# Designing a minibinder against a GrpB family protein

The target is a GrpB family protein from Actinomycetota.

Target sequence: MRPPHFVWSQSIADRAAAAFREHERRIHACLPGVQIRHTGGSSVPGVLTSGDVDLQVSVHEAAFARARDALSELYEPLYREAWPEDAAYFAARDSDPAVEVALTVVGTLDDWHHGEVWDRIAADPKLIEDYNALKRSHEGVSEAAYDAAKREFFFTRFPPQAAPKARKRK

Starting binder: MSRRARVYVYDEKSGKIVTFEIDVDTKEVKLVKSDDKEKVKKLKKLVKKNPDKILKLASLKSSFNFLHMKIDGYSIYPYLLR

Modelled complex:
């Protein structure tokens, strides 16, 4: 297992943007007009990243099954047997940089976690600093140790209870 | 020390989390923290019945940070401890 190596997101911005636009084009070819966002560390200036490109495809509930099926033809499903009813996850088969896609339903917890949370990070210099510190402390360690620490970092700062309610309340 | 996985079990209805750890080798489950004392025994059984699925997700290589599965209406967020 190779140790993680990080670069500043702005130093790879053109390559990340090109990958995002190519996959945006592919997705829109089968799902015209769906909302697609560049997410993850490569989408936030000032964040250290390993260079992967993450996308969020956000759809209304009525369109989810069709979108899931279309993306399943375009990409490799990740752990399909355990998907919740309102989210699905994919990886591009031959992409360089590596591309992953999260399909989420508007207003759900997964919609917030895989999309809006990145807006929160981009707007918060302290979160950026803490995330970069996490990455620096794992430079050259193991990819597995880094992935574990990253999941803990995000879950503790953005637990499900912190999400805006999807259902409207008076 | 054997490797362990941290397992957050979230109940959307109550908004509460019960947290366990699974020993990767023995599959032993222990309670770490609970926001819902009355559900601990039930949720411990749920985690004990599904250790391989939970550990498979905990070890999945992915750039996404909030991968989870639903079992019996509970959302389970696992990750390996290092």
């Amino acid at each position: 297992m190779r140790p993680p190596h990080f670069v500043w997101s702005q130093s790879i911005a053109d390559r990340a943007a090109a990958a995002f636009r190519e996959h945006e084009r592919r997705i829109h070819a089968c799902l015209p007009g769906v909302q697609i966002r560049h997410t993850g560390g490569s989408s936030v200036p000032g964040v250290l990243t390993s260079g992967d490109v993450d996308l969020q495809v956000s759809v209304h509930e009525a369109a989810f099954a069709r979108a899931r099926d279309a993306l399943s033809e375009l990409y490799e499903p990740l752990y399909r047997e355990a998907w919740p009813e309102d989210a699905a996850y994919f990886a591009a088969r031959d992409s360089d940089p590596a591309v992953e896609v999260a399909l989420t339903v508007v207003g759900t917890l997964d919609d917030w976690h895989h999309g809006e949370v990145w807006d929160r990070i981009a707007a918060d210099p302290k979160l950026i600093e803490d995330y970069n510190a996490l990455k620096r402390s794992h430079e050259g360690v193991s990819e597995a140790a880094y992935d574990a620490a990253k999941r803990e970092f995000f879950f503790t700062r953005f637990p499900p209870q912190a999400a805006p309610k999807a259902r409207k309340r008076k | 020390m054997s490797r362990r996985a941290r397992v957050y079990v979230y109940d959307e209805k109550s908004g509460k989390i019960v947290t366990f750890e699974i020993d990767v080798d023995t599959k032993e489950v222990k309670l770490v923290k609970s926001d819902d004392k009355e559900k601990v025994k039930k949720l411990k059984k749920l985690v004990k019945k599904n250790p391989d699925k939970i550990l498979k997700l905990a070890s999945l290589k992915s750039s996404f940070n909030f991968l989870h599965m639903k079992i019996d209406g509970y959302s389970i967020y696992p990750y390996l401890l290092r």

Every structure and binding effect here is predicted by computer, not measured in a lab.

## The binder's central loop and its flanks

With F to Y at binder position 64, does the candidate retain less affinity than the template, our best design so far? Yes, it is predicted to retain less. This loop residue nestles among the target's D54, Y89, E100, V101, A102 and H114. Tyrosine hydrogen-bonds to V101's backbone but stops packing against D54, V101 and A102, perhaps because its hydroxyl shifts the ring.

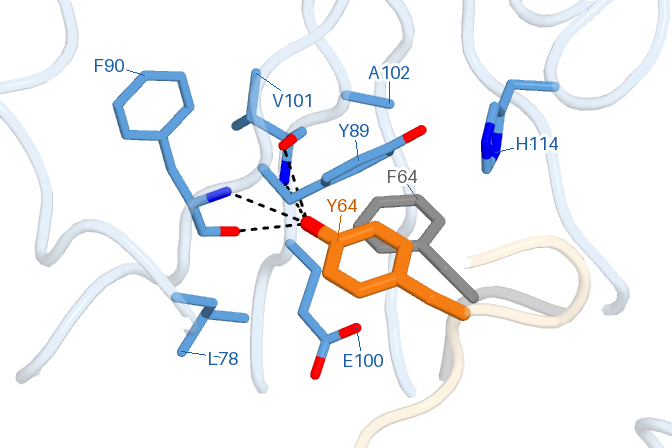
F to Y at position 64 near target Y89, V101 and H114, with the old side chain gray, the new one orange and the target blue. These views use one predicted model apiece and draw its polar contacts as dashes; some don't hold up in repeat predictions, and the text doesn't count them.

Do L to G at position 60 and K to F at position 70 gain or lose affinity? Neither; predicted affinity is about level. In the loop, glycine gives up packing on target Y79 but keeps the backbone hydrogen bond to R151. On the fourth strand, phenylalanine reaches target P84, possibly compensating.

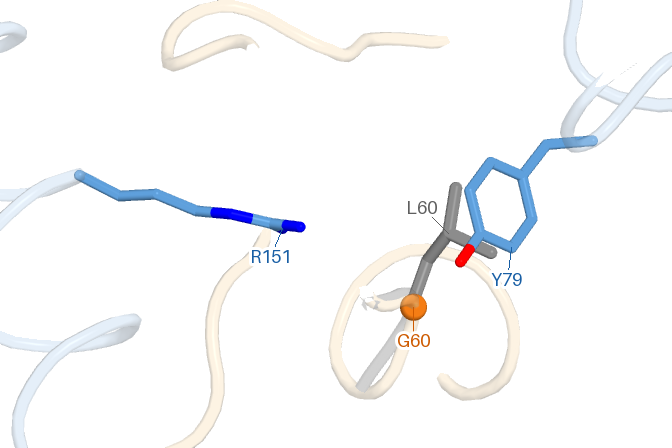
L to G at position 60, with target Y79 and R151.

How would L to I at position 57 and F to D at position 66 alter the interaction? They likely wouldn't, by prediction. The helix residue at 57 moves from target Y79 to A82. In the loop, aspartate trades packing on target F154 and F158 for hydrogen bonds to H113 and H114, apparently a fair exchange.

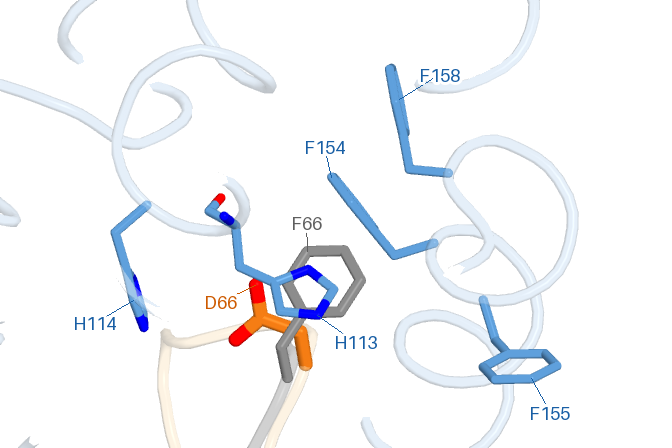
F to D at position 66, with target H113, H114, F154 and F158.

## Strands facing the target's C-terminal end

What does Y to G at position 77 do to affinity? It reduces it in the prediction. The tyrosine, on the fifth strand, lies against target F155 and P160, whereas glycine only grazes F155. The likely cost is an uncovered hydrophobic patch, and glycine may also loosen the strand.

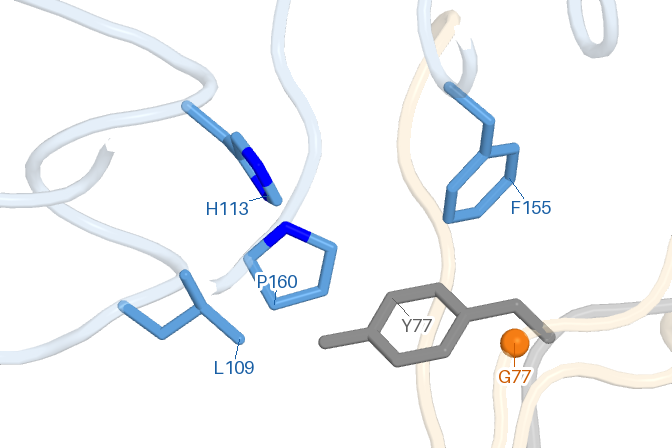
Y to G at position 77, with target F155 and P160.

With G to N at position 15 and Y to W at position 79, does the candidate hold less affinity than the template? No, it is predicted to hold more, and it becomes the template. On the second strand, asparagine hydrogen-bonds to target Q161 and K168, where glycine hardly made contact. On the fifth, tryptophan's broader ring keeps target R151 and E152 and adds A148 and F155. Binder E12 also engages the target's tail. Either change could be responsible.

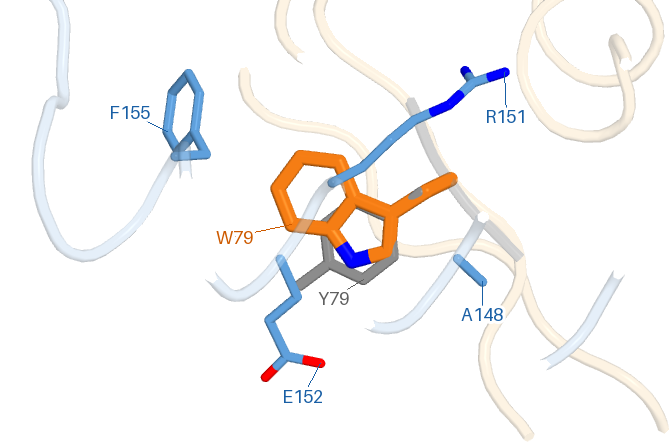
Y to W at position 79, with target A148, R151, E152 and F155.

## In and around the central loop

Does K to P at position 61 gain or lose affinity? Neither, going by the prediction. Proline surrenders a salt bridge to target E143 and makes a backbone hydrogen bond to target Y79. Nearby loop contacts reshuffle, suggesting the bridge is replaceable.

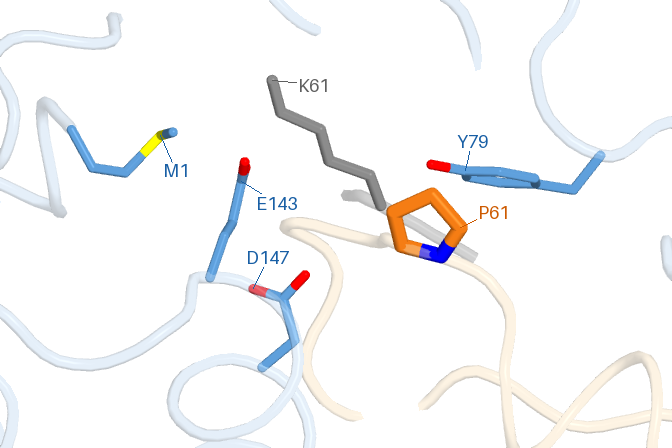
K to P at position 61, with target Y79 and E143.

How would M to I at position 69 affect the interaction? It is expected to make little difference. Both hydrophobic side chains rest on target A82, and branched isoleucine seems to serve this strand position equally well.

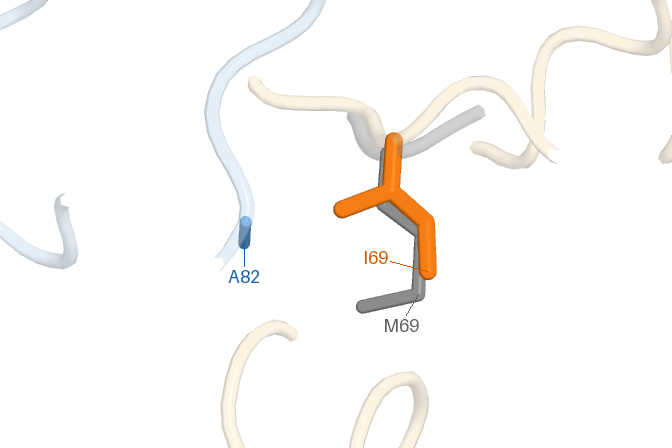
M to I at position 69, with target A82.

What do Y to R at position 10 and S to D at position 63 do to affinity? They lower it in the model. Arginine, on the first strand, still packs on target P160 and adds L109. In the loop, serine's hydrogen bonds to target D54 and E100 give way to a negative charge beside D52 and D54. Repulsion is a plausible cause, though neither change is tested alone and binder E12 also releases the target's tail.

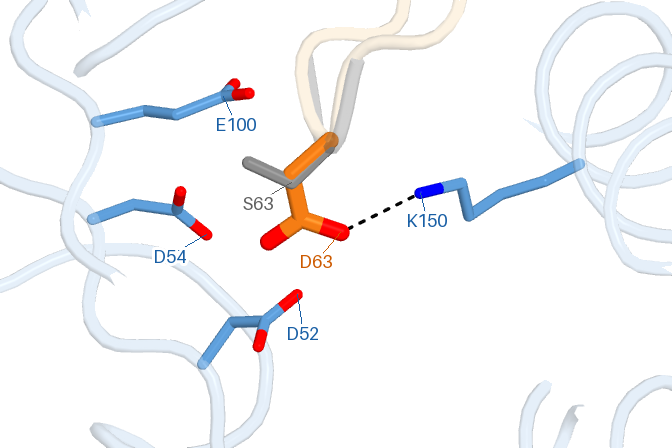
S to D at position 63, with target D52, D54 and E100.

With D to Y at position 35 and L to Y at position 57, does the candidate retain less affinity? Yes, the prediction is that it does. Loop position 35 loses its hydrogen bond to target Q161 and finds no stable replacement. Tyrosine 57 keeps target Y79 and adds A82, but binder H68 slips off target Y79 and P84. The lost bond or the extra bulk could be to blame.

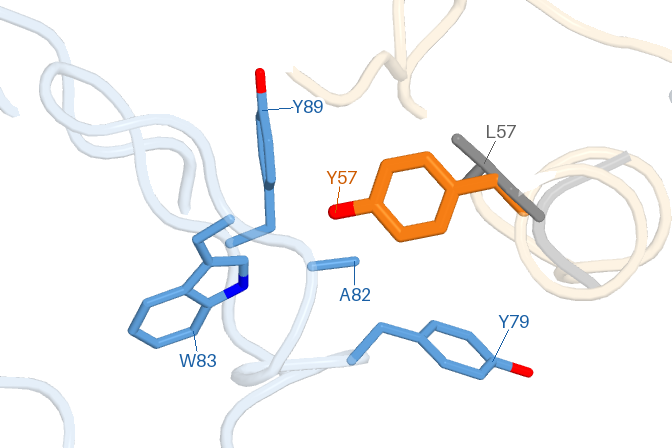
L to Y at position 57, with target Y79 and A82.

Does F to Y at position 64, now paired with K to E at position 70, gain or lose affinity? Neither; computed affinity barely moves. Tyrosine again leaves target D54 and A102, but this time also reaches Y79 and hydrogen-bonds to the backbones of both F90 and V101. Glutamate drops a salt bridge to target E85 and rests on P84. With both template and partner change different, it is unclear why tyrosine is tolerated here.

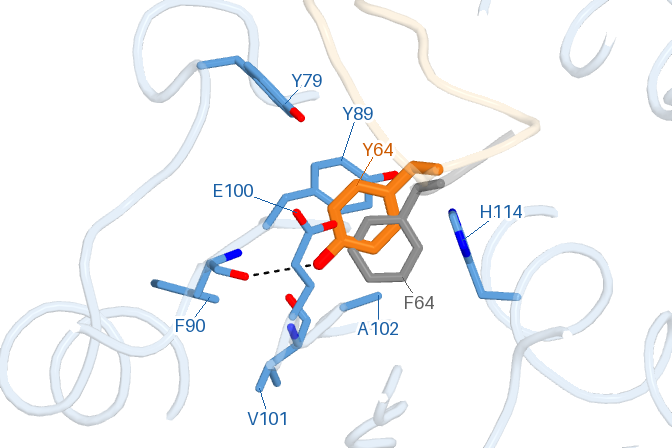
F to Y at position 64, with target Y79, Y89, F90 and V101.

How would A to L at position 58 and K to V at position 61 alter the interaction? The model suggests they would hardly alter it. Helix position 58 goes from brushing target R151 to having no lasting contact. Valine replaces the salt bridge with packing on target E143 and D147, again implying that this charge is optional.

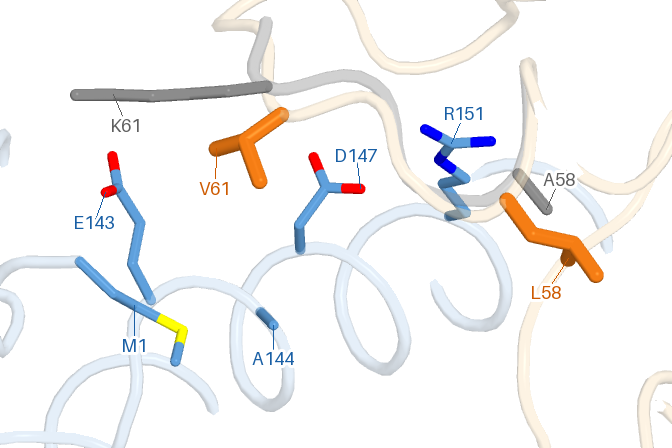
K to V at position 61 and A to L at position 58, with target E143, D147 and R151.

What do L to A at position 67 and Y to R at position 77 do to affinity? They are predicted to reduce it. Alanine is too short to keep the loop leucine's grip on target Y79 and Y89, while arginine touches F155 but misses P160. Both remove hydrophobic packing, so either may contribute.

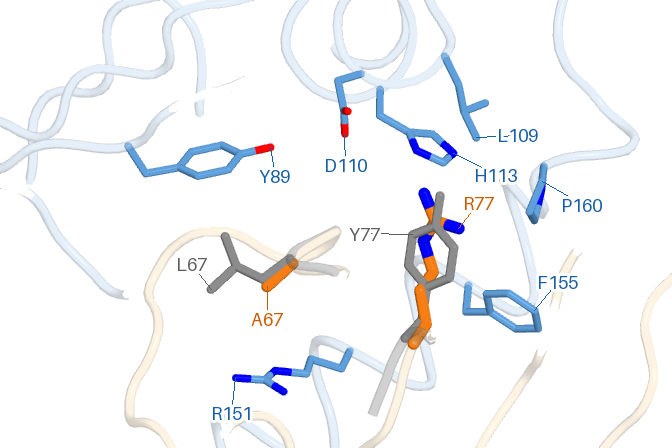
Y to R at position 77 and L to A at position 67, with target Y89, F155 and P160.

## The rim of the interface

With K to R at position 70, does the candidate hold less affinity than the template? No, it holds more in the prediction, and takes over as template. Lysine pairs with target E85; arginine bridges both E85 and D86 and packs on P84 and E85, though it remains near the positive R169. Its wide guanidinium group probably suits this acidic loop. Contacts also shift elsewhere, with binder R6 and Y8 engaging target E152 while L57 and L60 lose backbone bonds to R151.

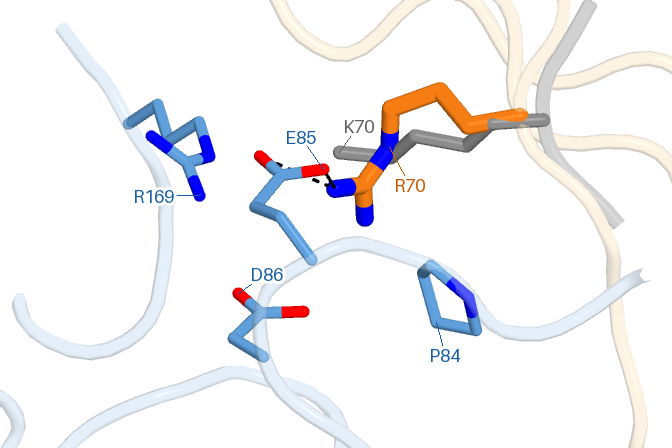
K to R at position 70, with target P84, E85, D86 and R169.

Does H to P at position 68 gain or lose affinity? Neither; modelled affinity stays similar. This loop position forfeits its hydrogen bond to target D110 but keeps P84, adds Y89 and bonds to target Y79 through the backbone. The trade looks even, and the template keeps histidine.

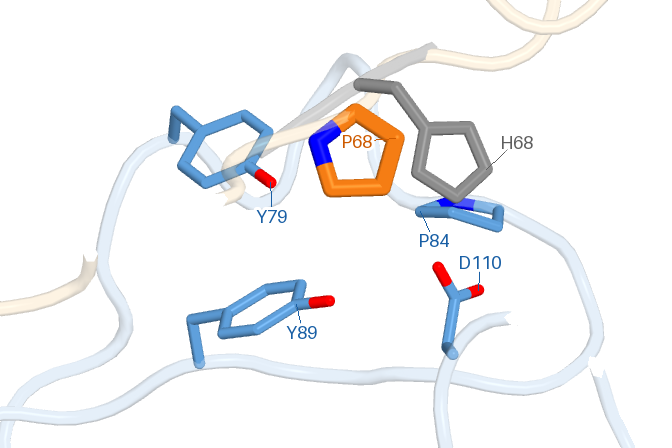
H to P at position 68, with target Y79, P84, Y89 and D110.

How would N to L at position 15 affect the interaction? It likely wouldn't, as computed. Leucine cannot keep the hydrogen bond to target K168 and only skims Q161 and A166, while binder E12 lets go of the tail. This hints that tryptophan 79 mattered more in the earlier pair, without proving it.

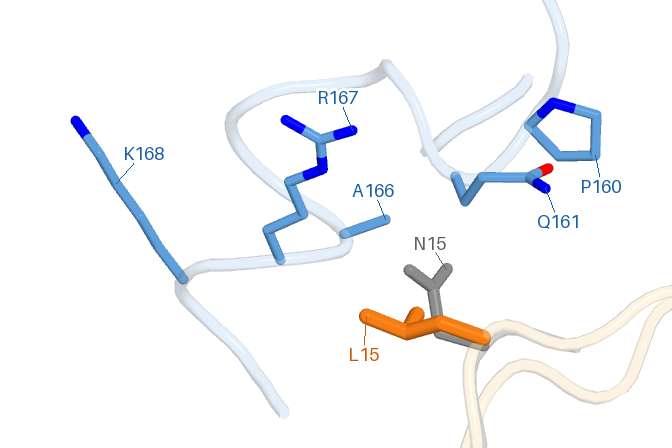
N to L at position 15, with target Q161, A166 and K168.

## What this target wants

The best design carries G to N at position 15, K to R at position 70 and Y to W at position 79. It is predicted to bind far better than the start, and its modelled interface is confident.

Final binder: MSRRARVYVYDEKSNKIVTFEIDVDTKEVKLVKSDDKEKVKKLKKLVKKNPDKILKLASLKSSFNFLHMRIDGYSIYPWLLR

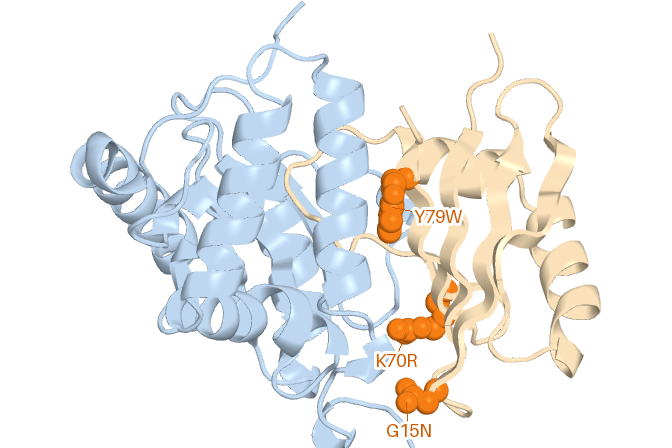
The final complex, with the target pale blue, the binder pale orange and the changed side chains as orange spheres.

The predictions favor a central binder loop with phenylalanine at 64, a small hydrogen-bonding residue at 63 facing target D54 and E100, and probably a sizeable hydrophobe at 67 against target Y89. They also favor aromatics at binder positions 77 and 79, covering target F155, P160 and R151, and arginine at 70 for the target's acidic E85 and D86.

Binder positions 15, 61, 68 and 69 tolerate the substitutions tried, as do 58, 60 and 66 within paired changes. The clearest thing to avoid is stripping the side chain from 77, and tyrosine at 64 is at best neutral. Paired changes also caution against an acid at 63, alanine at 67, and tyrosines at 35 and 57 together.